Minibinder design against a GTA-gp10 family protein

The target was a GTA-gp10 family protein from Allisonella, or possibly one domain of it.

Target sequence: MMYNLDKITRRVKVMIGGREYALAFSLSSLQELEKYLGNINTLFTRGEIPTLNELVTAFWIALKGGGQNMEKKDAESLIASFCREYGLEKLTEIFFVTFALSGFLGKKTSDELLKQFVKDEDVKELSENNSSKNGKAAKHRK

Starting binder sequence: SDEEKIKKLEELMKEIKKLKKATSEKKEETEDPKEKEFLRLRLFALSLIYGFLYLEYEWKKERAQ

Predicted starting complex, target first:
Amino acid sequence: MMYNLDKITRRVKVMIGGREYALAFSLSSLQELEKYLGNINTLFTRGEIPTLNELVTAFWIALKGGGQNMEKKDAESLIASFCREYGLEKLTEIFFVTFALSGFLGKKTSDELLKQFVKDEDVKELSENNSSKNGKAAKHRK
Amino acid sequence: SDEEKIKKLEELMKEIKKLKKATSEKKEETEDPKEKEFLRLRLFALSLIYGFLYLEYEWKKERAQ
Repeated sequence: MMYNLDKITRRVKVMIGGREYALAFSLSSLQELEKYLGNINTLFTRGEIPTLNELVTAFWIALKGGGQNMEKKDAESLIASFCREYGLEKLTEIFFVTFALSGFLGKKTSDELLKQFVKDEDVKELSENNSSKNGKAAKHRK
Repeated sequence: SDEEKIKKLEELMKEIKKLKKATSEKKEETEDPKEKEFLRLRLFALSLIYGFLYLEYEWKKERAQ
């Protein structure tokens, strides 16, 4: 299994180069993503594929959101190792799964992303706590 | 199959566009600065994921040919 989903902590744990890393997007992660990738038109203007730099930046911020304190250059080396080991397509898969666990996309979209990209047989703990206290409080006004 | 995955990606992209519209409308209605900022970031996140889904969709279409 390449990765594990931790719905309680909203993290994706992935093995890269024999070490385990955690990926997550928090609110501060999104603010940072916008700081570095904030031109929405950049995504639509290229019309074909995101650039490698954009993928690297997104993963660097997800690594920090997961608790790793690293510089962008360290993330670049790590992502190069990831792509040698698993391929570029797996990098985008982990990105979708990490976003799905964040809670920012809504439950329906998150569930569909997970169904699309995560094989049921490879997932240990996918369902959220059936208590809604964390996710519902963030999405619904009190 | 790739054809099934392509159709599911199309449906997901449609749902994201719908959610972006609803989120934008909610952001305009909301006066709480913290909630407004959260919704703005959500719109950015939805746009970003849409771009990467479009990449995945295009890549699968090319391989299906």

All structures and changes in binding described here came from computation, not experiment.

The first design made the mutation I49T in the binder's second helix, where isoleucine lay against target F95, F96, F99 and L105. Computed binding went down. Threonine kept only L105, suggesting that a smaller, polar side chain suited this aromatic patch poorly.

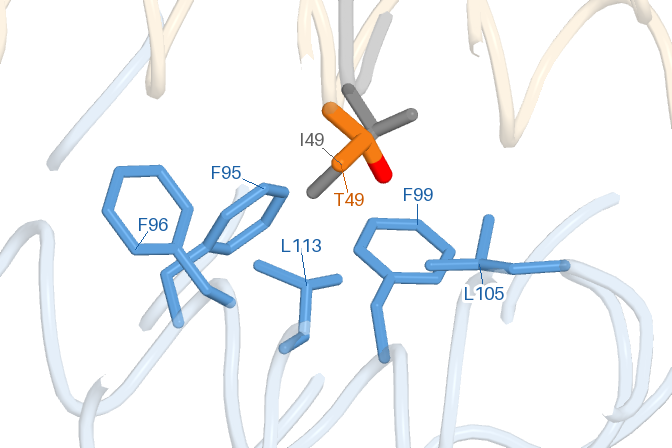
I49T with target F95, F96, F99 and L105, showing the old side chain in gray, the new one in orange and target residues in blue. The close-ups each come from a single predicted structure, whose polar contacts are dashed; the text goes by what most predictions agree on, which may be fewer bonds.

Next came L41A/S47A/I49L/Y54Q. Binder L41 had touched target L27, L30 and Q31, S47 had met target I40, and I49 had sat on the aromatic patch, while Y54 had no consistent partner. Computed binding fell, and the complex could not be modelled reliably. Lost hydrophobic packing was a plausible cause, but no single mutation could be blamed.

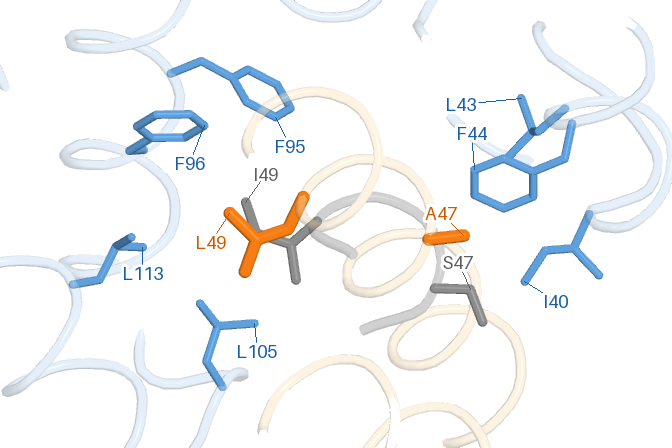
I49L and S47A with target I40, F44, F95 and F96.

R42W replaced a binder arginine that rested on target F104 and hydrogen-bonded to its backbone. Computed binding dropped sharply, leaving no trustworthy arrangement of the two chains. A bulky, rigid tryptophan probably could not reach that loop backbone as the flexible arginine had.

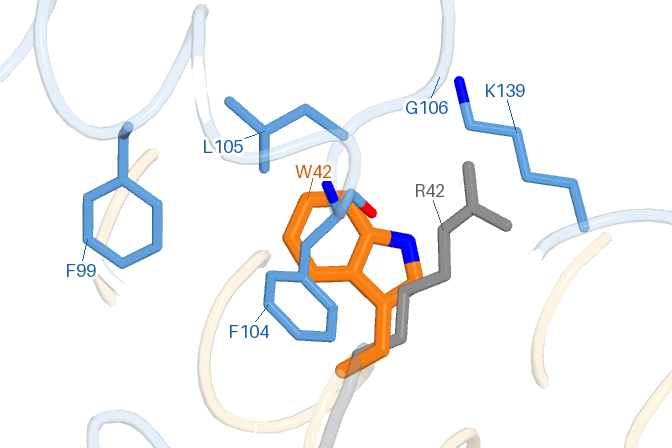
R42W, overlaid on the earlier design's pose, with target F104, L105 and G106.

Binder F44, which contacted target L33 and E34, was changed by F44L. Computed binding went down. Leucine met target L30 and I40 instead, and may have covered this helical surface less well than the flat ring.

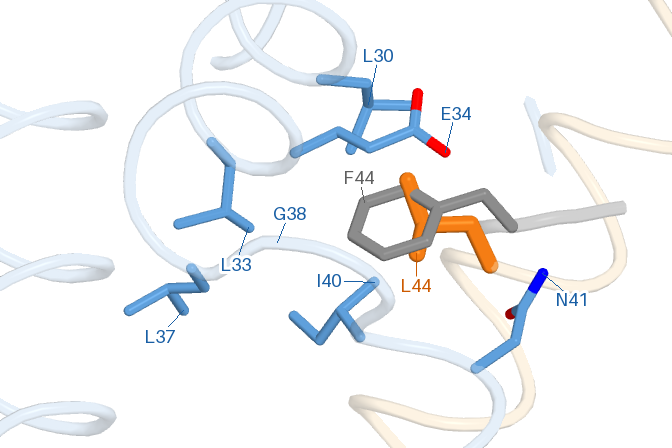
F44L with target L30, L33, E34 and I40.

In the first helix, E15D shortened a binder glutamate that formed a salt bridge with target K108. Computed binding held steady, and the starting design remained the current lead. Aspartate lost the bridge and sat near the like-charged target E112, so the ion pair seemed to matter little.

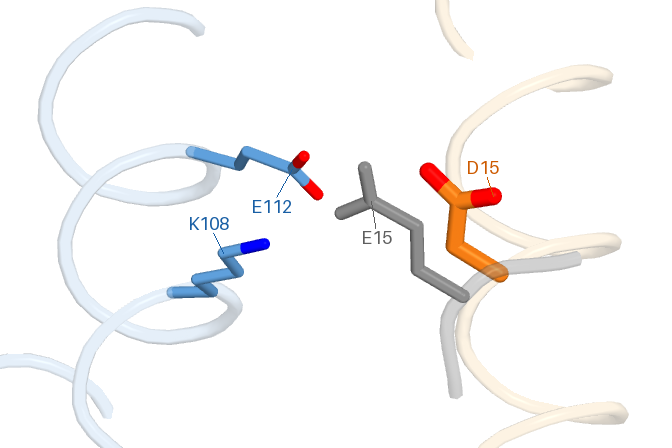
E15D with target K108 and E112.

F44N/S47V altered the binder's ring against target L33 and E34 and its serine against target I40. Computed binding went down steeply, with no dependable model of the complex. Given F44L, losing the ring was a likely cause, though valine may have contributed.

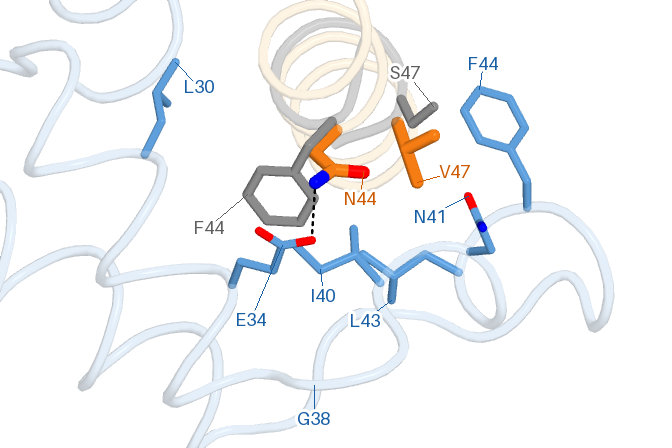
F44N and S47V with target E34, I40 and N41.

The next design was R40S/A45K/L46V. Binder R40 had paired with target E34, A45 had faced target L30 and F99, and L46 had touched target L105. There was a large fall in computed binding, and the binder's placement became uncertain. Burying a charged lysine among hydrophobic residues could have been costly, as could losing the salt bridge.

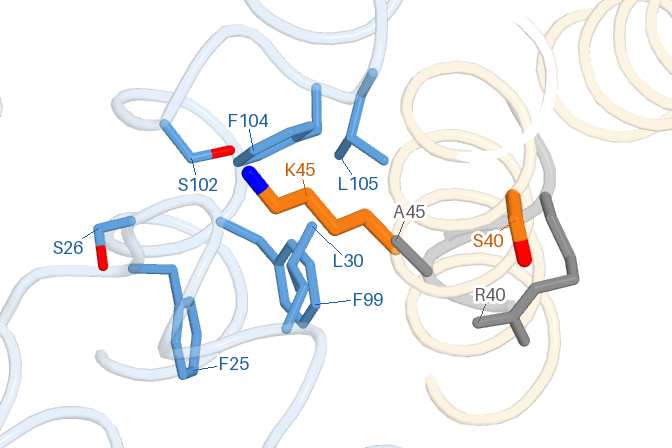
R40S and A45K, overlaid on the earlier design's pose, with target L30, F99 and L105.

L12I/K20Y/Y54N/W59I involved both helices. Binder L12 had touched target E112 and L113, K20 had grazed target F44, Y54 had lacked a regular partner, and W59 had leaned on target E89. Computed binding went up greatly, making this the current lead. Binder I12 reached target Q116 and F117, Y20 settled on target F44, N54 hydrogen-bonded to the backbone of target G47, and I59 met target L88. The firmer hold on target F44 and the nearby loop may have helped, but the contributions could not be separated.

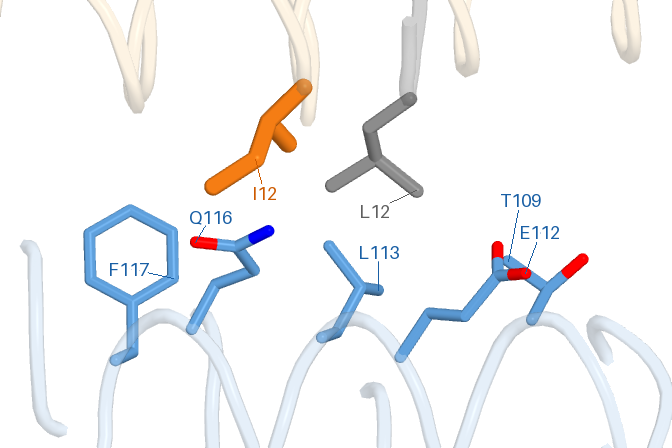
L12I with target E112, L113, Q116 and F117.

L41A/R42Q/E56L/E58Q followed. In the current lead, L41 touched target Q31 and R42 bonded to the target F104 backbone while contacting L105. Binder E56 hydrogen-bonded to target T92 near the like-charged E89, and E58 skimmed target I49. Computed binding declined. Binder L56 gained packing on target E89, F96 and F117, and Q58 on target I49, while Q42 kept the backbone bond. Weaker packing at 41 and 42, or the lost bond to target T92, may have outweighed those gains.

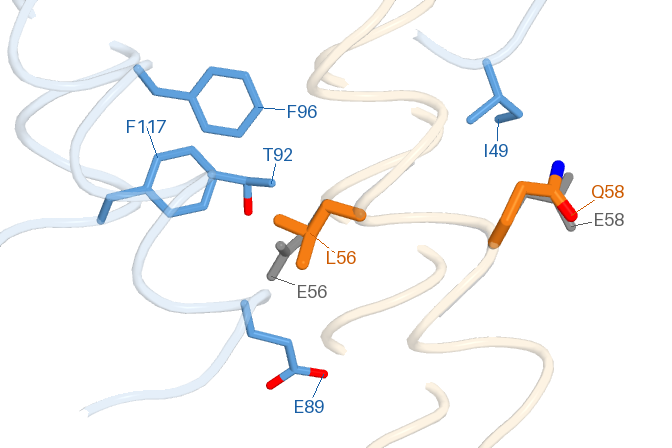
E56L and E58Q with target I49, E89, T92, F96 and F117.

E15D was then made on the current lead, where the binder's glutamate lay near target E112. Computed binding was essentially unchanged, and the mutation was not kept. Aspartate presumably preserved the same repulsion.

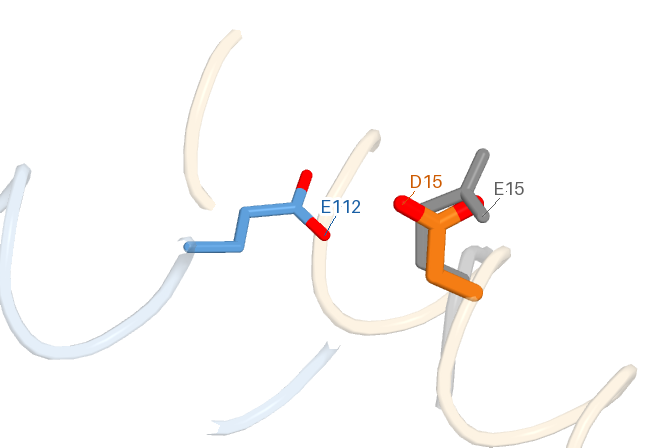
E15D with target E112.

A45L enlarged the binder alanine facing target L30 and F99. Computed binding rose, and this design became the current lead. Leucine kept both partners and added target L105, probably filling hydrophobic space that alanine had left empty. Binder N54 also gained bonds to the backbone of target L43 and E48.

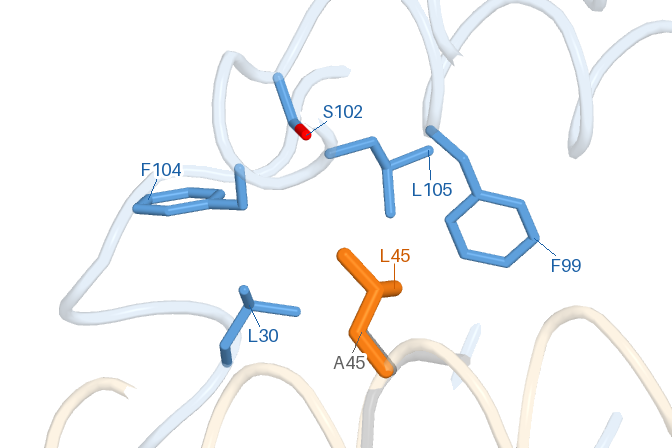
A45L with target L30, F99 and L105.

S47K lengthened the binder serine beside target I40. Computed binding went down. Lysine lay along target I40, N41 and F44 and hydrogen-bonded to N41, but binder N54 lost its bonds to target L43 and E48. The added contacts may have come at the expense of the fit along that loop.

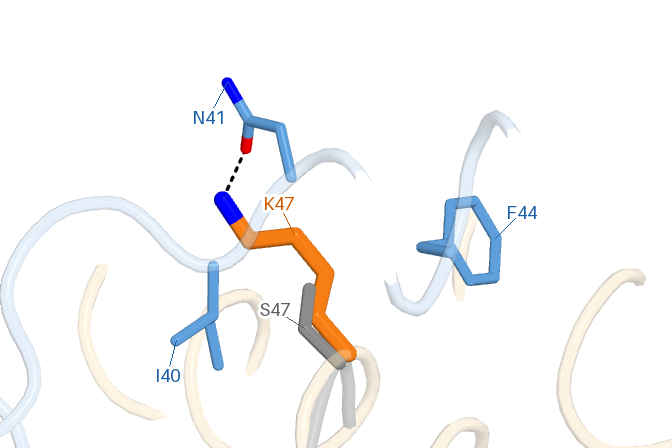
S47K with target I40, N41 and F44.

The same mutation appeared in L19N/S47K/F52V. Binder L19 had touched target T109, S47 had met target I40, and F52 had lain against target L55, F95, F96 and F99. Computed binding went up, giving a new current lead. Binder N19 hydrogen-bonded to target T109 and the L105 backbone, K47 again bonded to target N41, and V52 contacted target T92, F96 and F99. Since S47K alone had been unfavorable, the gain probably depended on the new polar anchor at 19, the smaller residue at 52, or both.

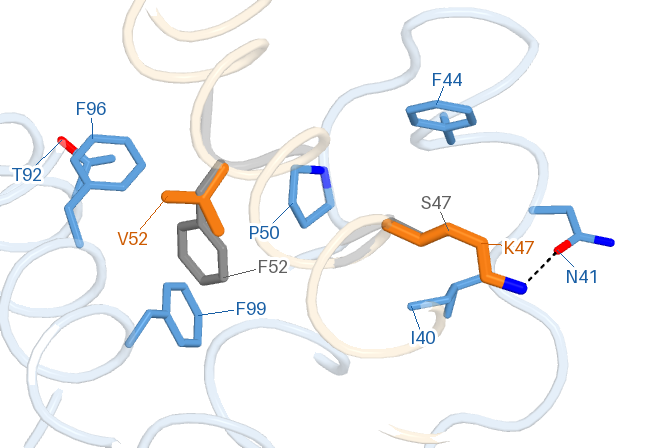
F52V and S47K with target I40, N41, F44, T92, F96 and F99.

R63T removed a salt bridge between the end of the binder and target E89. Computed binding stayed level, and the current lead was retained. Threonine found no lasting partner, so this peripheral bridge appeared dispensable, perhaps because binder K60 could also pair with target E89.

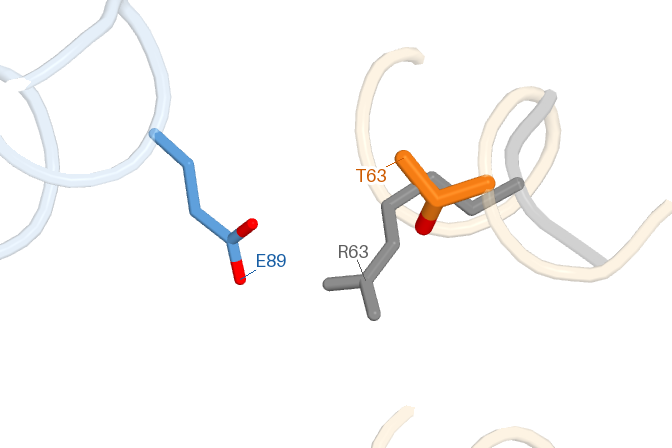
R63T with target E89.

E15D/E56N changed a pair of binder glutamates. E15 had formed a salt bridge with target K108 near E112, while E56 had bonded to target T92 and touched F96, close to the negative E89. Computed binding increased, and the design took over as the current lead. Binder D15 lost the bridge, whereas N56 kept the T92 bond and F96 contact without the repulsion. E15D had been neutral in earlier backgrounds, so E56N was the likelier contributor, although it was never tested alone.

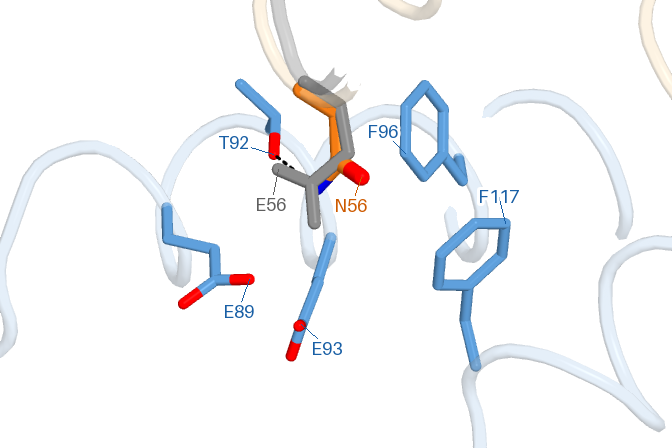
E56N with target E89, T92 and F96.

In E10N/R42H/F44Y/R63K, the replaced binder residues were E10, which brushed target R46, R42 on target F104 and L105, F44 on target L33, E34, L37 and I40, and R63, paired with target E89. Computed binding fell a long way. Binder N10 had no stable contact and K63 kept the salt bridge. H42 kept the target F104 backbone bond but lost its packing, while Y44 bonded to the target G38 backbone and lost L37. Earlier results pointed to positions 42 and 44 as the likely trouble.

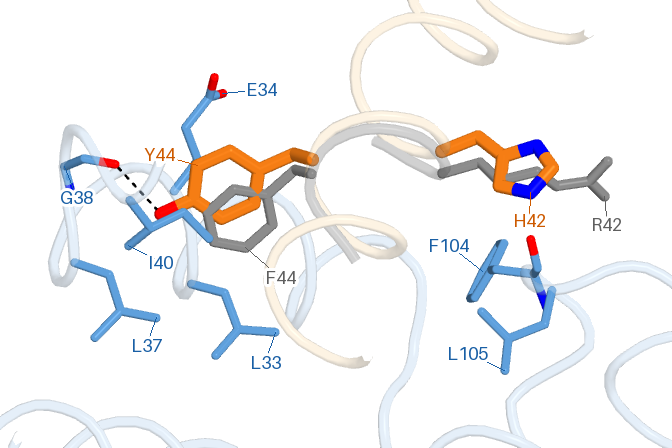
F44Y and R42H with target L33, E34, L37, G38, F104 and L105.

E11I/R42Q changed binder E11, in marginal contact with target E112, and the arginine holding target F104 and L105. Computed binding went down. Isoleucine found no steady partner, and glutamine lost the backbone bond and only grazed target F104. A looser grip on this loop was the more likely explanation.

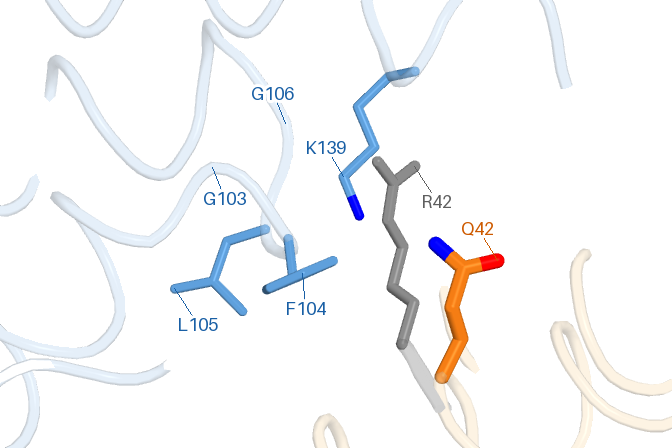
R42Q with target F104 and L105.

I49M/L55I swapped hydrophobic residues where binder I49 touched target F96, F99 and L113, and binder L55 touched target I49, L88 and T92. Computed binding decreased. Both replacements kept those partners, and binder I55 added target P50 and L55, so the local contacts did not explain the result. Elsewhere, hydrogen bonds from binder K17 to target F44 and from K47 to target N41 disappeared.

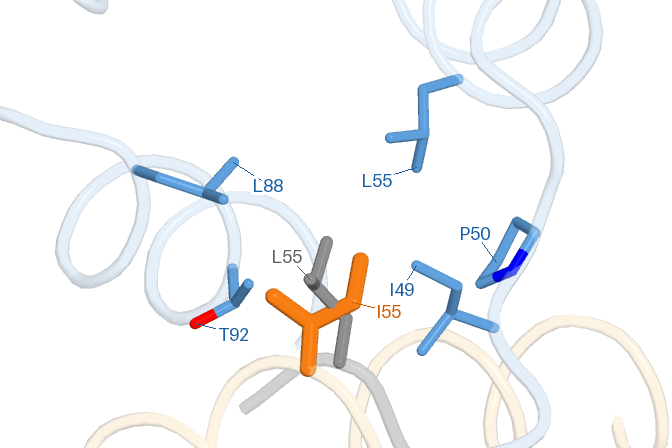
L55I with target I49, P50, L55, L88 and T92.

N54R/E58M replaced binder N54, which bonded to the backbone of target L43, T45, G47 and E48, and binder E58, which lightly touched target G47 and I49. Computed binding barely moved, and the current lead stood. Of those bonds, arginine kept only the one to G47, while methionine skimmed target I49. Either the network mattered less than it appeared to, or a new bridge from binder K60 to target E93 compensated.

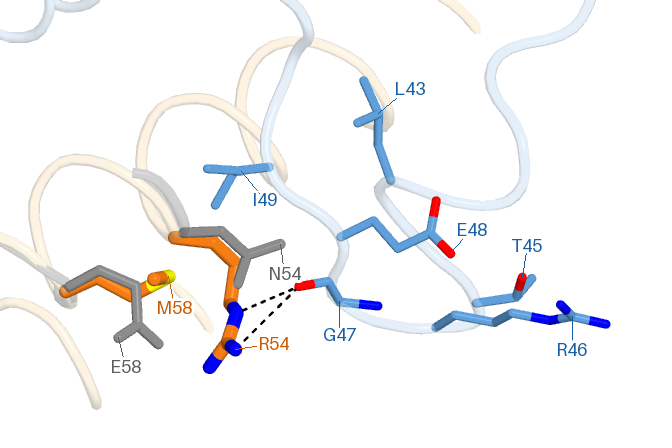
N54R and E58M with target L43, T45, G47, E48 and I49.

The best design carried L12I/E15D/L19N/K20Y/A45L/S47K/F52V/Y54N/E56N/W59I. Its computed binding was far above that of the start, and its interface was predicted with confidence.

Final binder sequence: SDEEKIKKLEEIMKDIKKNYKATSEKKEETEDPKEKEFLRLRLFLLKLIYGVLNLNYEIKKERAQ

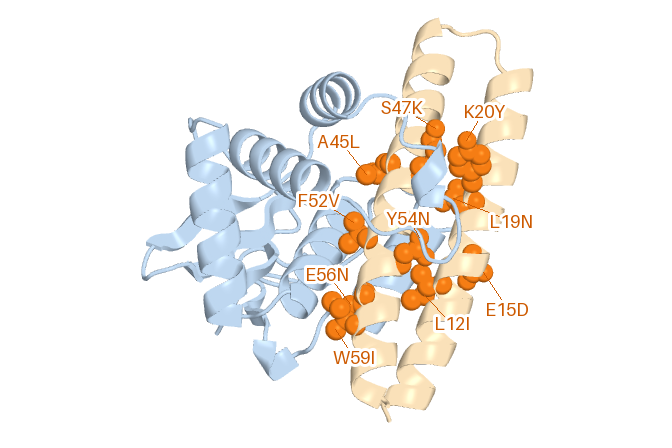
The final complex, with the target in pale blue, the binder in pale orange and side chains that differ from the start as orange spheres.

Overall, the predictions favored a hydrophobic face on the binder's second helix: phenylalanine at 44 against target L33, L37 and I40, leucine at 45 against target L30, F99 and L105, and isoleucine at 49 against target F96 and F99. Binder L41, L46, L48, L53 and L55 completed that face, and arginine at 42 held the target F104 loop.

Around this core, the favored designs put tyrosine at binder position 20 on target F44, valine at 52 on target F96, and asparagines at 19, 54 and 56 to bond with target T109, the G47 loop and T92. These arrived only in combinations, so their individual value remained uncertain. Binder positions 15, 54, 58 and 63 tolerated the substitutions in the neutral designs.

The predictions argued against replacing binder R42, F44 or I49, and probably against a charge at 45 or an acid at 56 beside target E89. Extra contacts alone, as with S47K, did not ensure higher computed binding.